The target is a PaaI family thioesterase from Sphingomonadaceae.

Target sequence: MRIQPNGKTTARVRIVPERKHSNLADNVHGGISLAFADIALFAAARTLGIAMGPRTVTVDLSMQFVGAGRLDEPLDAEVEIVRDTKHLVFLRGRLVQAPAEAGSDSPHIVASFSGMLKKGG

Starting nanobody, numbered sequentially along its chain: QVQLVESGGGLVQAGGSLRLSCAASGSIDNIIMMGWYRQAPGKERELVAAILLSSGITYYADSVKGRFTISRDNAKNTVYLQMNSLKPEDTAVYYCAAFDFSDMLLYWGQGTQVTVSS

Folding the sequences together gives this model.
Amino acid sequence: MRIQPNGKTTARVRIVPERKHSNLADNVHGGISLAFADIALFAAARTLGIAMGPRTVTVDLSMQFVGAGRLDEPLDAEVEIVRDTKHLVFLRGRLVQAPAEAGSDSPHIVASFSGMLKKGG
Amino acid sequence: QVQLVESGGGLVQAGGSLRLSCAASGSIDNIIMMGWYRQAPGKERELVAAILLSSGITYYADSVKGRFTISRDNAKNTVYLQMNSLKPEDTAVYYCAAFDFSDMLLYWGQGTQVTVSS
């Protein structure tokens, strides 16, 4: 998993979802996407310098599955801090992959999401 | 490695209920999500319900919202799917799945058949 800032309030978190089982791993984008979005909220907030304690938790995650994710290719969470308050961090993002069509500038959108972290301390 | 064992599938009449269970064992310290997928013949496997284990936040597919409830017993490392008001369209093999943060892999159970007769 690689993480980098993508602006003052945006970060990109990358994983490569792998196929490990031949008969049962056909459509994993929903489960992987949900788990990855949760990780990405925390990773992005930390990388962007949001002051968070060790008891920080996800208190909301709303997700829309837009398209099928491709296994064995990079999957990026593009995460934006919407608002940082005393007790809460509001975030939104997308899960994207490289365009399905060669030469296209439009990313393949796997999911959109919004989330909220409660700072702990 | 993570092992997932499903139980609770079977044959039920439309309007009935079933409760599925999935027990996780093995190297489970880094499992952060558990959930249920289903696959009907000739169709793609779809996410039905999921729960994030630390926060308890749940997700439901629109087709099951209000009828199915996912819950967990963290002491037993077990998740449950309570399926109420079952319809013939719910007929499928139901698979337990778990996401391990440490290796970024989704682990699968062997599946349990649910058949809803009209």

Every structure and binding effect described here is a computational prediction, not a measurement.

## Round 1

The binder receives L52F and I57V, both in CDR2. L52 rests against target L34 and D38, while I57 lies along target strand residues T58, V59 and D60. Compared with the starting design, the pair is predicted to reduce affinity sharply.

The complex has no reliable geometry, so new contacts cannot be read. Valine only trims a carbon, whereas phenylalanine adds a rigid ring that may crowd the site. The starting design remains the running best.

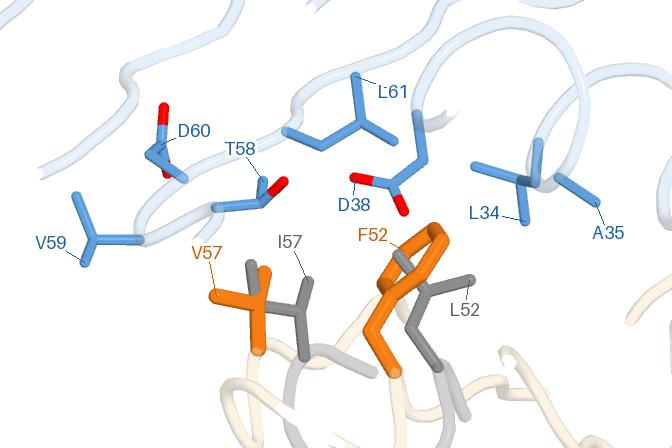
L52F and I57V near target L34, D38 and T58 to L61, with old side chains in gray, new ones in orange and target residues in blue. Dashes in these pictures mark polar contacts in a single prediction; the text follows the consensus of the predictions, so the two can differ.

## Round 2

This round combines S54R and Y59W in CDR2 with L106F in CDR3. S54 has no stable contact, Y59 meets target F65, and L106 meets target I32. Given these mutations, the binder is predicted to bind better.

R54 only grazes target V57. W59 spans target L34 and F65, and F106 covers target H29, G31 and I32. Framework Y37 gains a hydrogen bond to target H29, though a few hydrophobic contacts lapse elsewhere. The larger rings plausibly bury more surface, but no mutation can be credited alone. All three enter the running best.

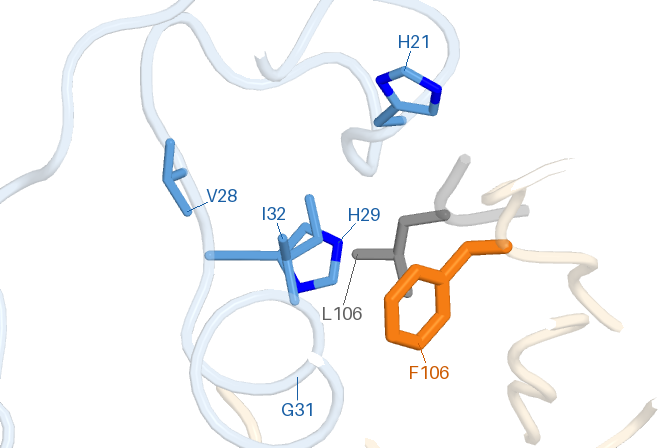
L106F beside target H29, G31 and I32.

## Round 3

The mutations are R54N, W59R and L105Y. R54 brushes target V57, W59 covers target L34 and F65, and CDR3 residue L105 leans on target K20. The binder ends up with much worse predicted binding.

No dependable pose emerges. Putting a charged arginine against a hydrophobic patch is a plausible cause, although the other mutations may contribute. None is kept.

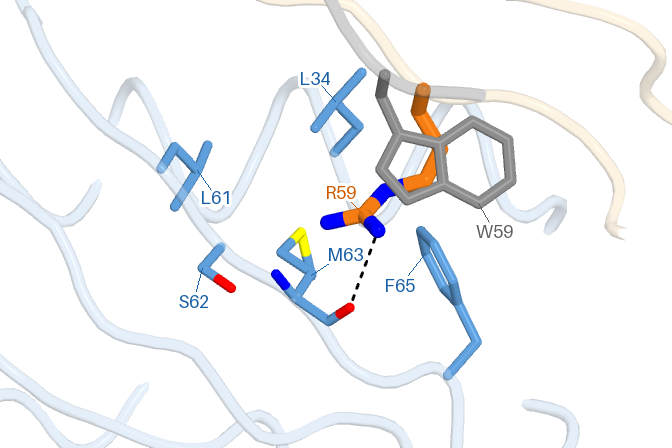
W59R near target L34, M63 and F65.

## Round 4

I57A and W59L shrink two CDR2 side chains, and M104L alters CDR3. I57 contacts target T58 to D60, and W59 target L34 and F65. M104 touches target I15 and H21, with a backbone hydrogen bond to H21. Swapped into the running best, these changes impair predicted binding.

A57 loses hold of the strand, L59 keeps the same partners with a smaller surface, and L104 retains H21 but not I15. Reduced hydrophobic burial probably explains the decline, and the set is dropped.

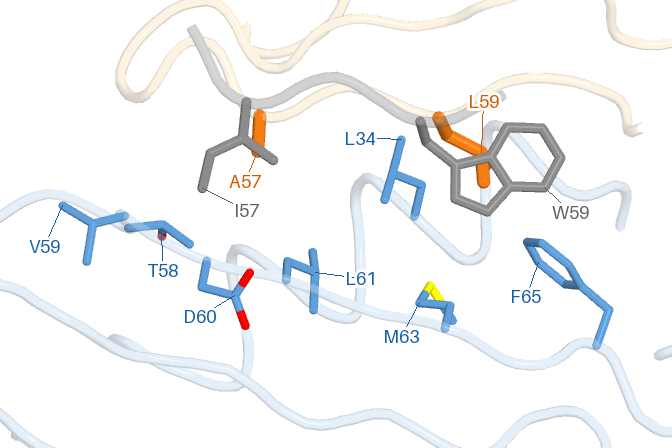
W59L and I57A near target L34, T58 to D60, and F65.

## Round 5

Next come R54D, M104T and F106L. R54 skims target V57, M104 engages target I15 and H21, and F106 lies over target H29, G31 and I32. In this variant, predicted recognition of the target is far poorer.

Its placement is too uncertain to assign contacts. Smaller CDR3 side chains may cover less surface, and D54 may be repelled by nearby target D38. The running best stands.

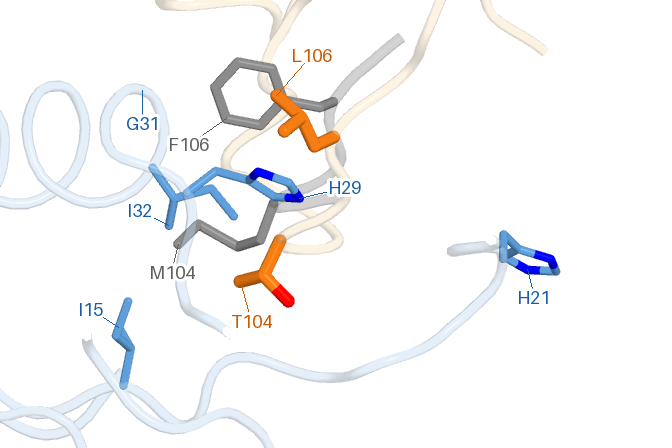
F106L and M104T near target I15, H21, H29 and I32.

## Round 6

L52E is paired with D103S in CDR3. L52 sits against target D38, and D103 has only a glancing contact with target H21. The binder with both is a much weaker predicted hit than the running best.

Again the pose is unresolved. Glutamate would put a negative charge directly beside target D38, making it the likelier culprit. Neither mutation is retained.

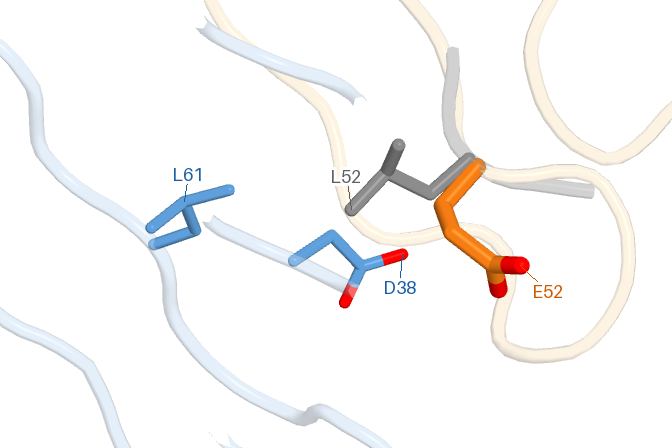
L52E near target D38 and L61.

## Round 7

R54S, D103S and M104T place small hydroxyl side chains in two loops. R54 and D103 lightly touch target V57 and H21 respectively, while M104 holds target I15 and H21. Compared with the running best, the set is predicted to roughly preserve affinity.

S54 grazes target D38, S103 has no steady partner, and T104 just reaches target V16 and E18. Contacts regained elsewhere, including binder L47 with target F65, may compensate. This tolerance shifts suspicion toward R54D or F106L in round 5, and toward L52E in round 6. The running best is unchanged.

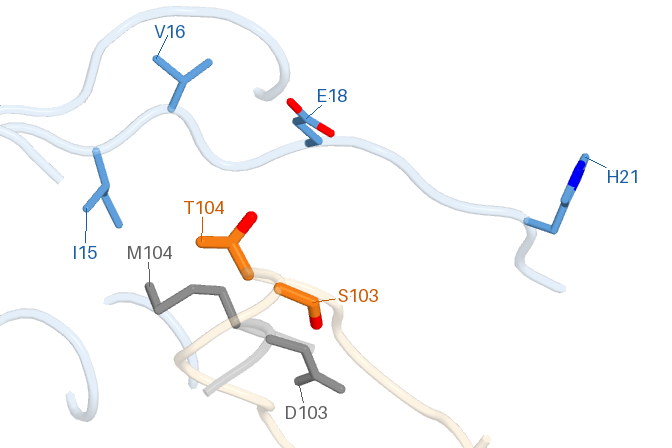
M104T and D103S near target I15, V16, E18 and H21.

## Round 8

The binder takes S55R in CDR2, plus F101V and F106M in CDR3. S55 contacts target T58, F101 target M1 and I39, and F106 target H29, G31 and I32. With these mutations, it is predicted to bind worse.

R55 moves to target V57, V101 keeps only target I39, and M106 loses target H29. Binder Y37 also loses its hydrogen bond to H29. Removing two aromatic rings seems to outweigh gains elsewhere, including a hydrogen bond from W59 to the target M63 backbone. The set is discarded.

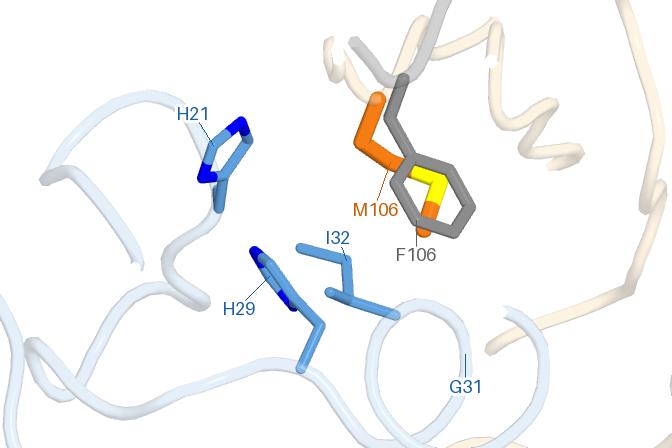
F106M beside target H29, G31 and I32.

## Round 9

Two conservative mutations are made, I57V and D103E. I57 lies along target T58, V59 and D60, and D103 brushes target H21. The binder ends up with better predicted binding.

V57 keeps target V59 and D60, E103 remains peripheral, and W59 gains a hydrogen bond to the target M63 backbone. The smaller valine may let CDR2 settle against the strand, though the contacts do not establish this. Both join the running best, and valine's presence here further implicates L52F in round 1.

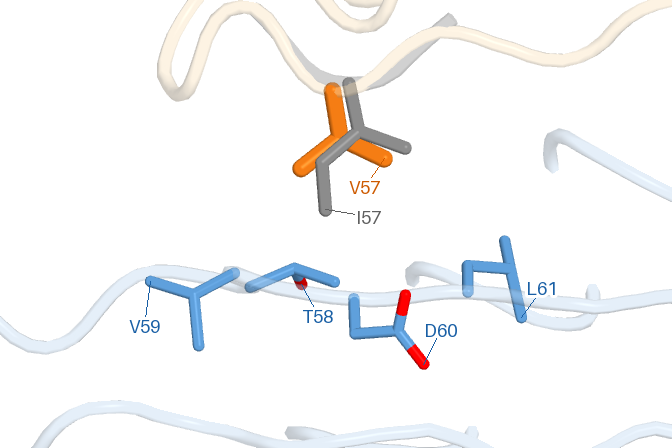
I57V along target T58 to L61.

## Round 10

This round applies L52G, R54A and F106L. L52 contacts target D38 and T58. R54 now lies against target V57 and hydrogen-bonds to the backbone of target P54 and T56. F106 covers target H29, G31 and I32, with a backbone hydrogen bond to target N23. Introduced into the running best, the changes severely impair predicted binding.

No credible pose remains. Each mutation removes side-chain bulk at a contact, so the losses may add up. None is carried forward.

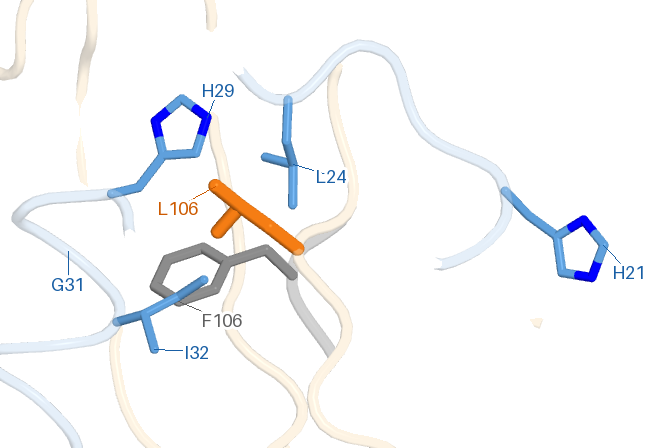
F106L near target H21, L24, H29, G31 and I32.

## Round 11

N30D in CDR1 accompanies M104F and L105S. N30 has no lasting contact, M104 touches target I15 and bonds through its backbone to target H21, and L105 rests on H21. In this variant, predicted recognition is better.

F104 keeps the hydrogen bond and reaches into a hydrophobic cluster of target I15, I32, F36 and I39. S105 meets target K20, and D30 still has no partner. The ring filling that cluster is the most plausible explanation, although it is not tested alone. All three pass into the running best.

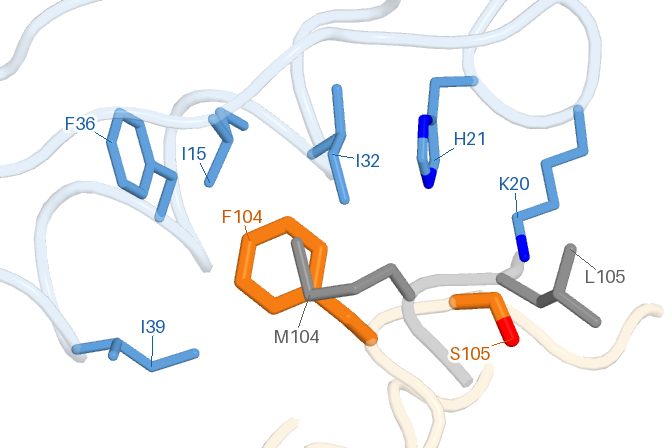
M104F and L105S near target I15, K20, H21, I32, F36 and I39.

## Round 12

E103W and F104M alter neighboring CDR3 positions. E103 skims target K20, while F104 occupies the hydrophobic cluster and bonds to target H21. The resulting binder is a far weaker predicted hit than the running best.

W103 only grazes H21, and M104 keeps only target I15. The hydrogen bond between binder Y37 and target H29 also disappears. A ring at 103 apparently cannot replace one at 104. Methionine served in earlier running bests, so tryptophan may add its own penalty. Both are dropped.

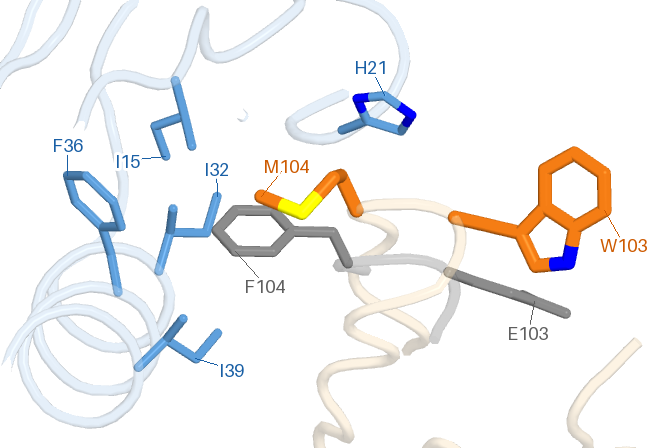
F104M and E103W near target I15, H21, I32, F36 and I39.

## Round 13

M33E in CDR1 joins the reversions V57I and F104M. M33 nestles against target G31, L34 and A35, V57 against target V59 and D60, and F104 in the cluster. Compared with the running best, the combination is predicted to reduce affinity greatly.

The binder cannot be placed reliably. Both restored residues allowed a defined pose before, which suggests that burying glutamate against a nonpolar helix face is especially costly. The running best stays.

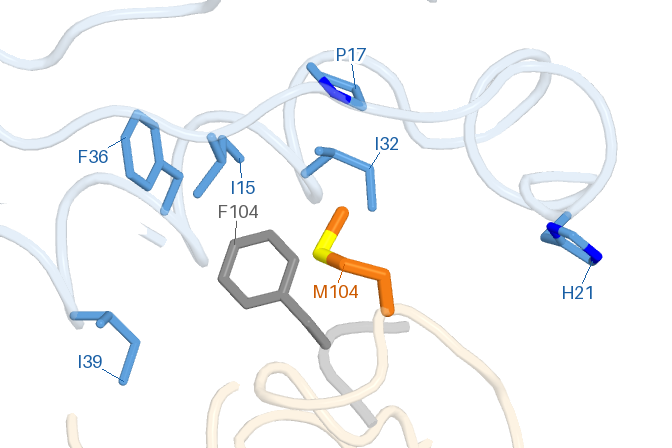
F104M near target I15, H21, I32, F36 and I39.

## Round 14

The mutations are L52M, R54K and S105G. L52 touches target D38 and T58, R54 contacts target V57 and bonds to the target P54 and T56 backbone, and S105 meets target K20. Given these changes, the binder is expected to bind worse.

M52 trades T58 for target L34, and G105 only brushes target H21. K54 keeps V57 but loses the hydrogen bonds, perhaps because lysine lacks arginine's broad array of donors. The set is not adopted.

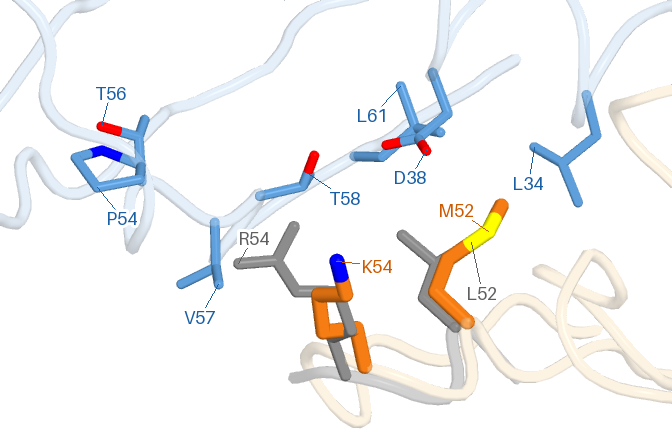
R54K and L52M near target L34, D38, P54 and T56 to T58.

## Round 15

R54Q is combined with F104Y. R54 binds the target loop at P54 and T56, and F104 contacts target I15, I32, F36 and I39. The binder ends up with far worse predicted binding.

Q54 finds no stable partner. Y104 keeps its backbone bond to target H21 but lies against target I15, P17 and H21, away from the rest of the cluster. Its hydroxyl may be unwelcome in that nonpolar space, although losing arginine could also matter. Neither is kept.

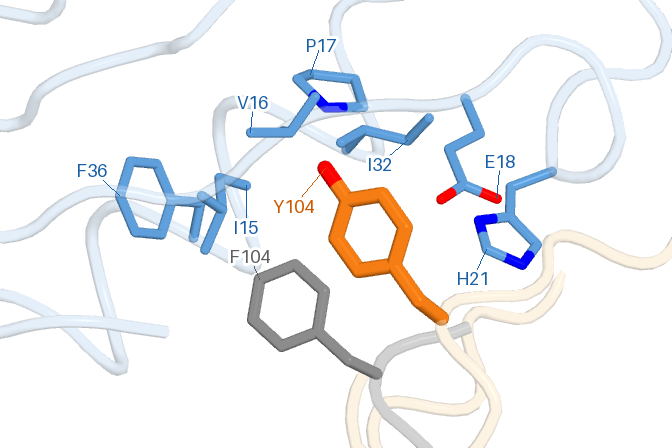
F104Y near target I15, P17, H21, I32 and F36.

## Round 16

R54D comes with F99L and F104G in CDR3. R54 holds the target loop, F99 lies across target I32, A35 and I39, and F104 fills the adjoining cluster. Swapped into the running best, these changes heavily impair predicted binding.

D54 is disengaged, L99 retains only I32, and G104 merely skims target H21. Binder M33 also loses target L34 and A35. Much of the hydrophobic core appears to be gone, and the variant is set aside.

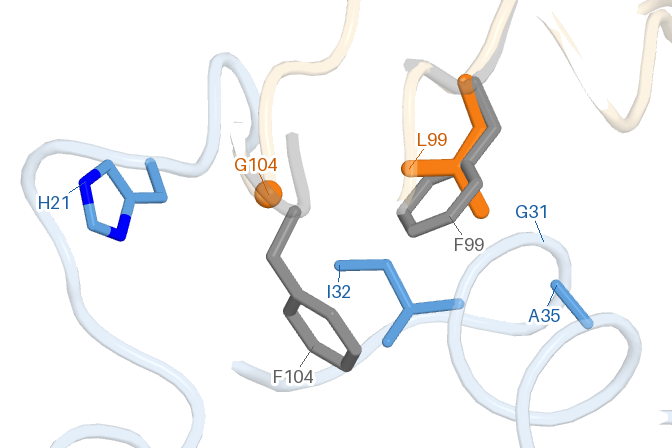
F104G and F99L near target H21, G31, I32 and A35, with the old binder superimposed on the new pose.

## Round 17

L52R and R54S move the arginine within CDR2. L52 contacts target D38 and T58, while R54 engages target P54, T56 and V57. In this variant, predicted recognition is much poorer.

R52 forms a salt bridge with target D38, but S54 has no steady contact, and binder F104 loses target I32. The charge pair may not repay the cost of burial and disturbed packing. Serine at 54 was tolerated in round 7, but that was before R54 formed its hydrogen bonds, so either mutation could be responsible. Both are dropped.

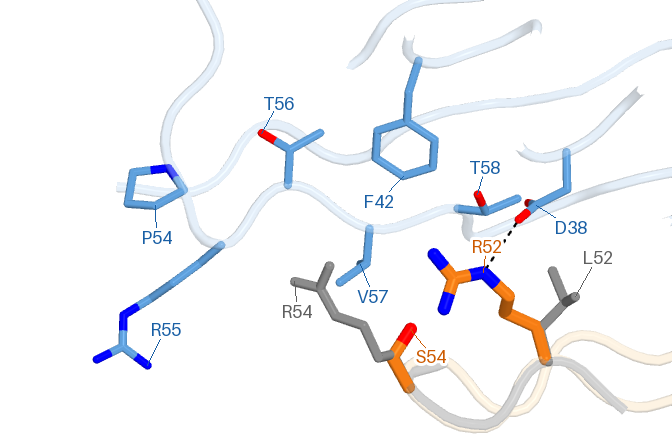
L52R and R54S near target D38, F42 and P54 to T58.

## What the predictions favor

The best design overall comes from round 11 and carries N30D, S54R, I57V, Y59W, D103E, M104F, L105S and L106F. It is predicted to bind far better than the starting design, with moderate confidence in the modelled interface.

Final sequence: QVQLVESGGGLVQAGGSLRLSCAASGSIDDIIMMGWYRQAPGKERELVAAILLRSGVTWYADSVKGRFTISRDNAKNTVYLQMNSLKPEDTAVYYCAAFDFSEFSFYWGQGTQVTVSS

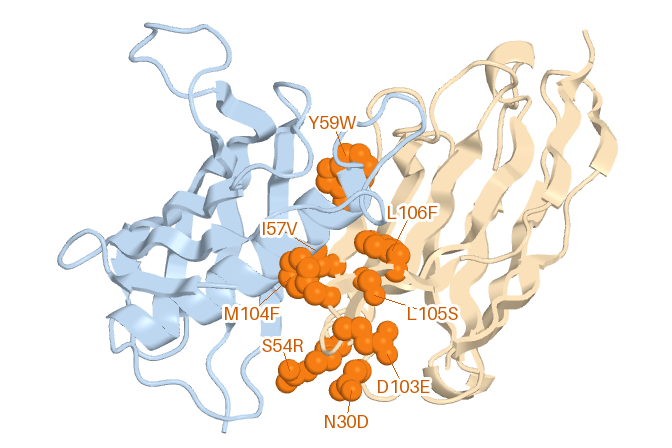
The final complex, with the target in pale blue, the binder in pale orange and side chains that differ from the start as orange spheres.

The predictions favor aromatic CDR3 side chains on the target's hydrophobic helical surface. Binder F104 fills the cluster of target I15, I32, F36 and I39, supported by F99 and F101, while F106 covers target H29, G31 and I32. Binder M33 supplies a nonpolar contact with target L34 and A35. Framework Y37 and E44 add hydrogen bonds to target H29 and N23 respectively.

In CDR2, they favor leucine at 52 beside target D38, arginine at 54 to bond with the target P54 and T56 backbone, valine at 57 along the strand, and tryptophan at 59 across target L34 and F65. Binder positions 30, 103 and 105 contribute little contact and accommodate polar residues.

Because mutations always come in groups, the cautions are inferences. The predictions argue against charge at binder 33, 52 or 59, aspartate at 54, smaller replacements for the CDR3 phenylalanines, and tyrosine at 104. Leucine at 52 is best left alone, since every variant replacing it is predicted to bind worse, even the one that gains a salt bridge.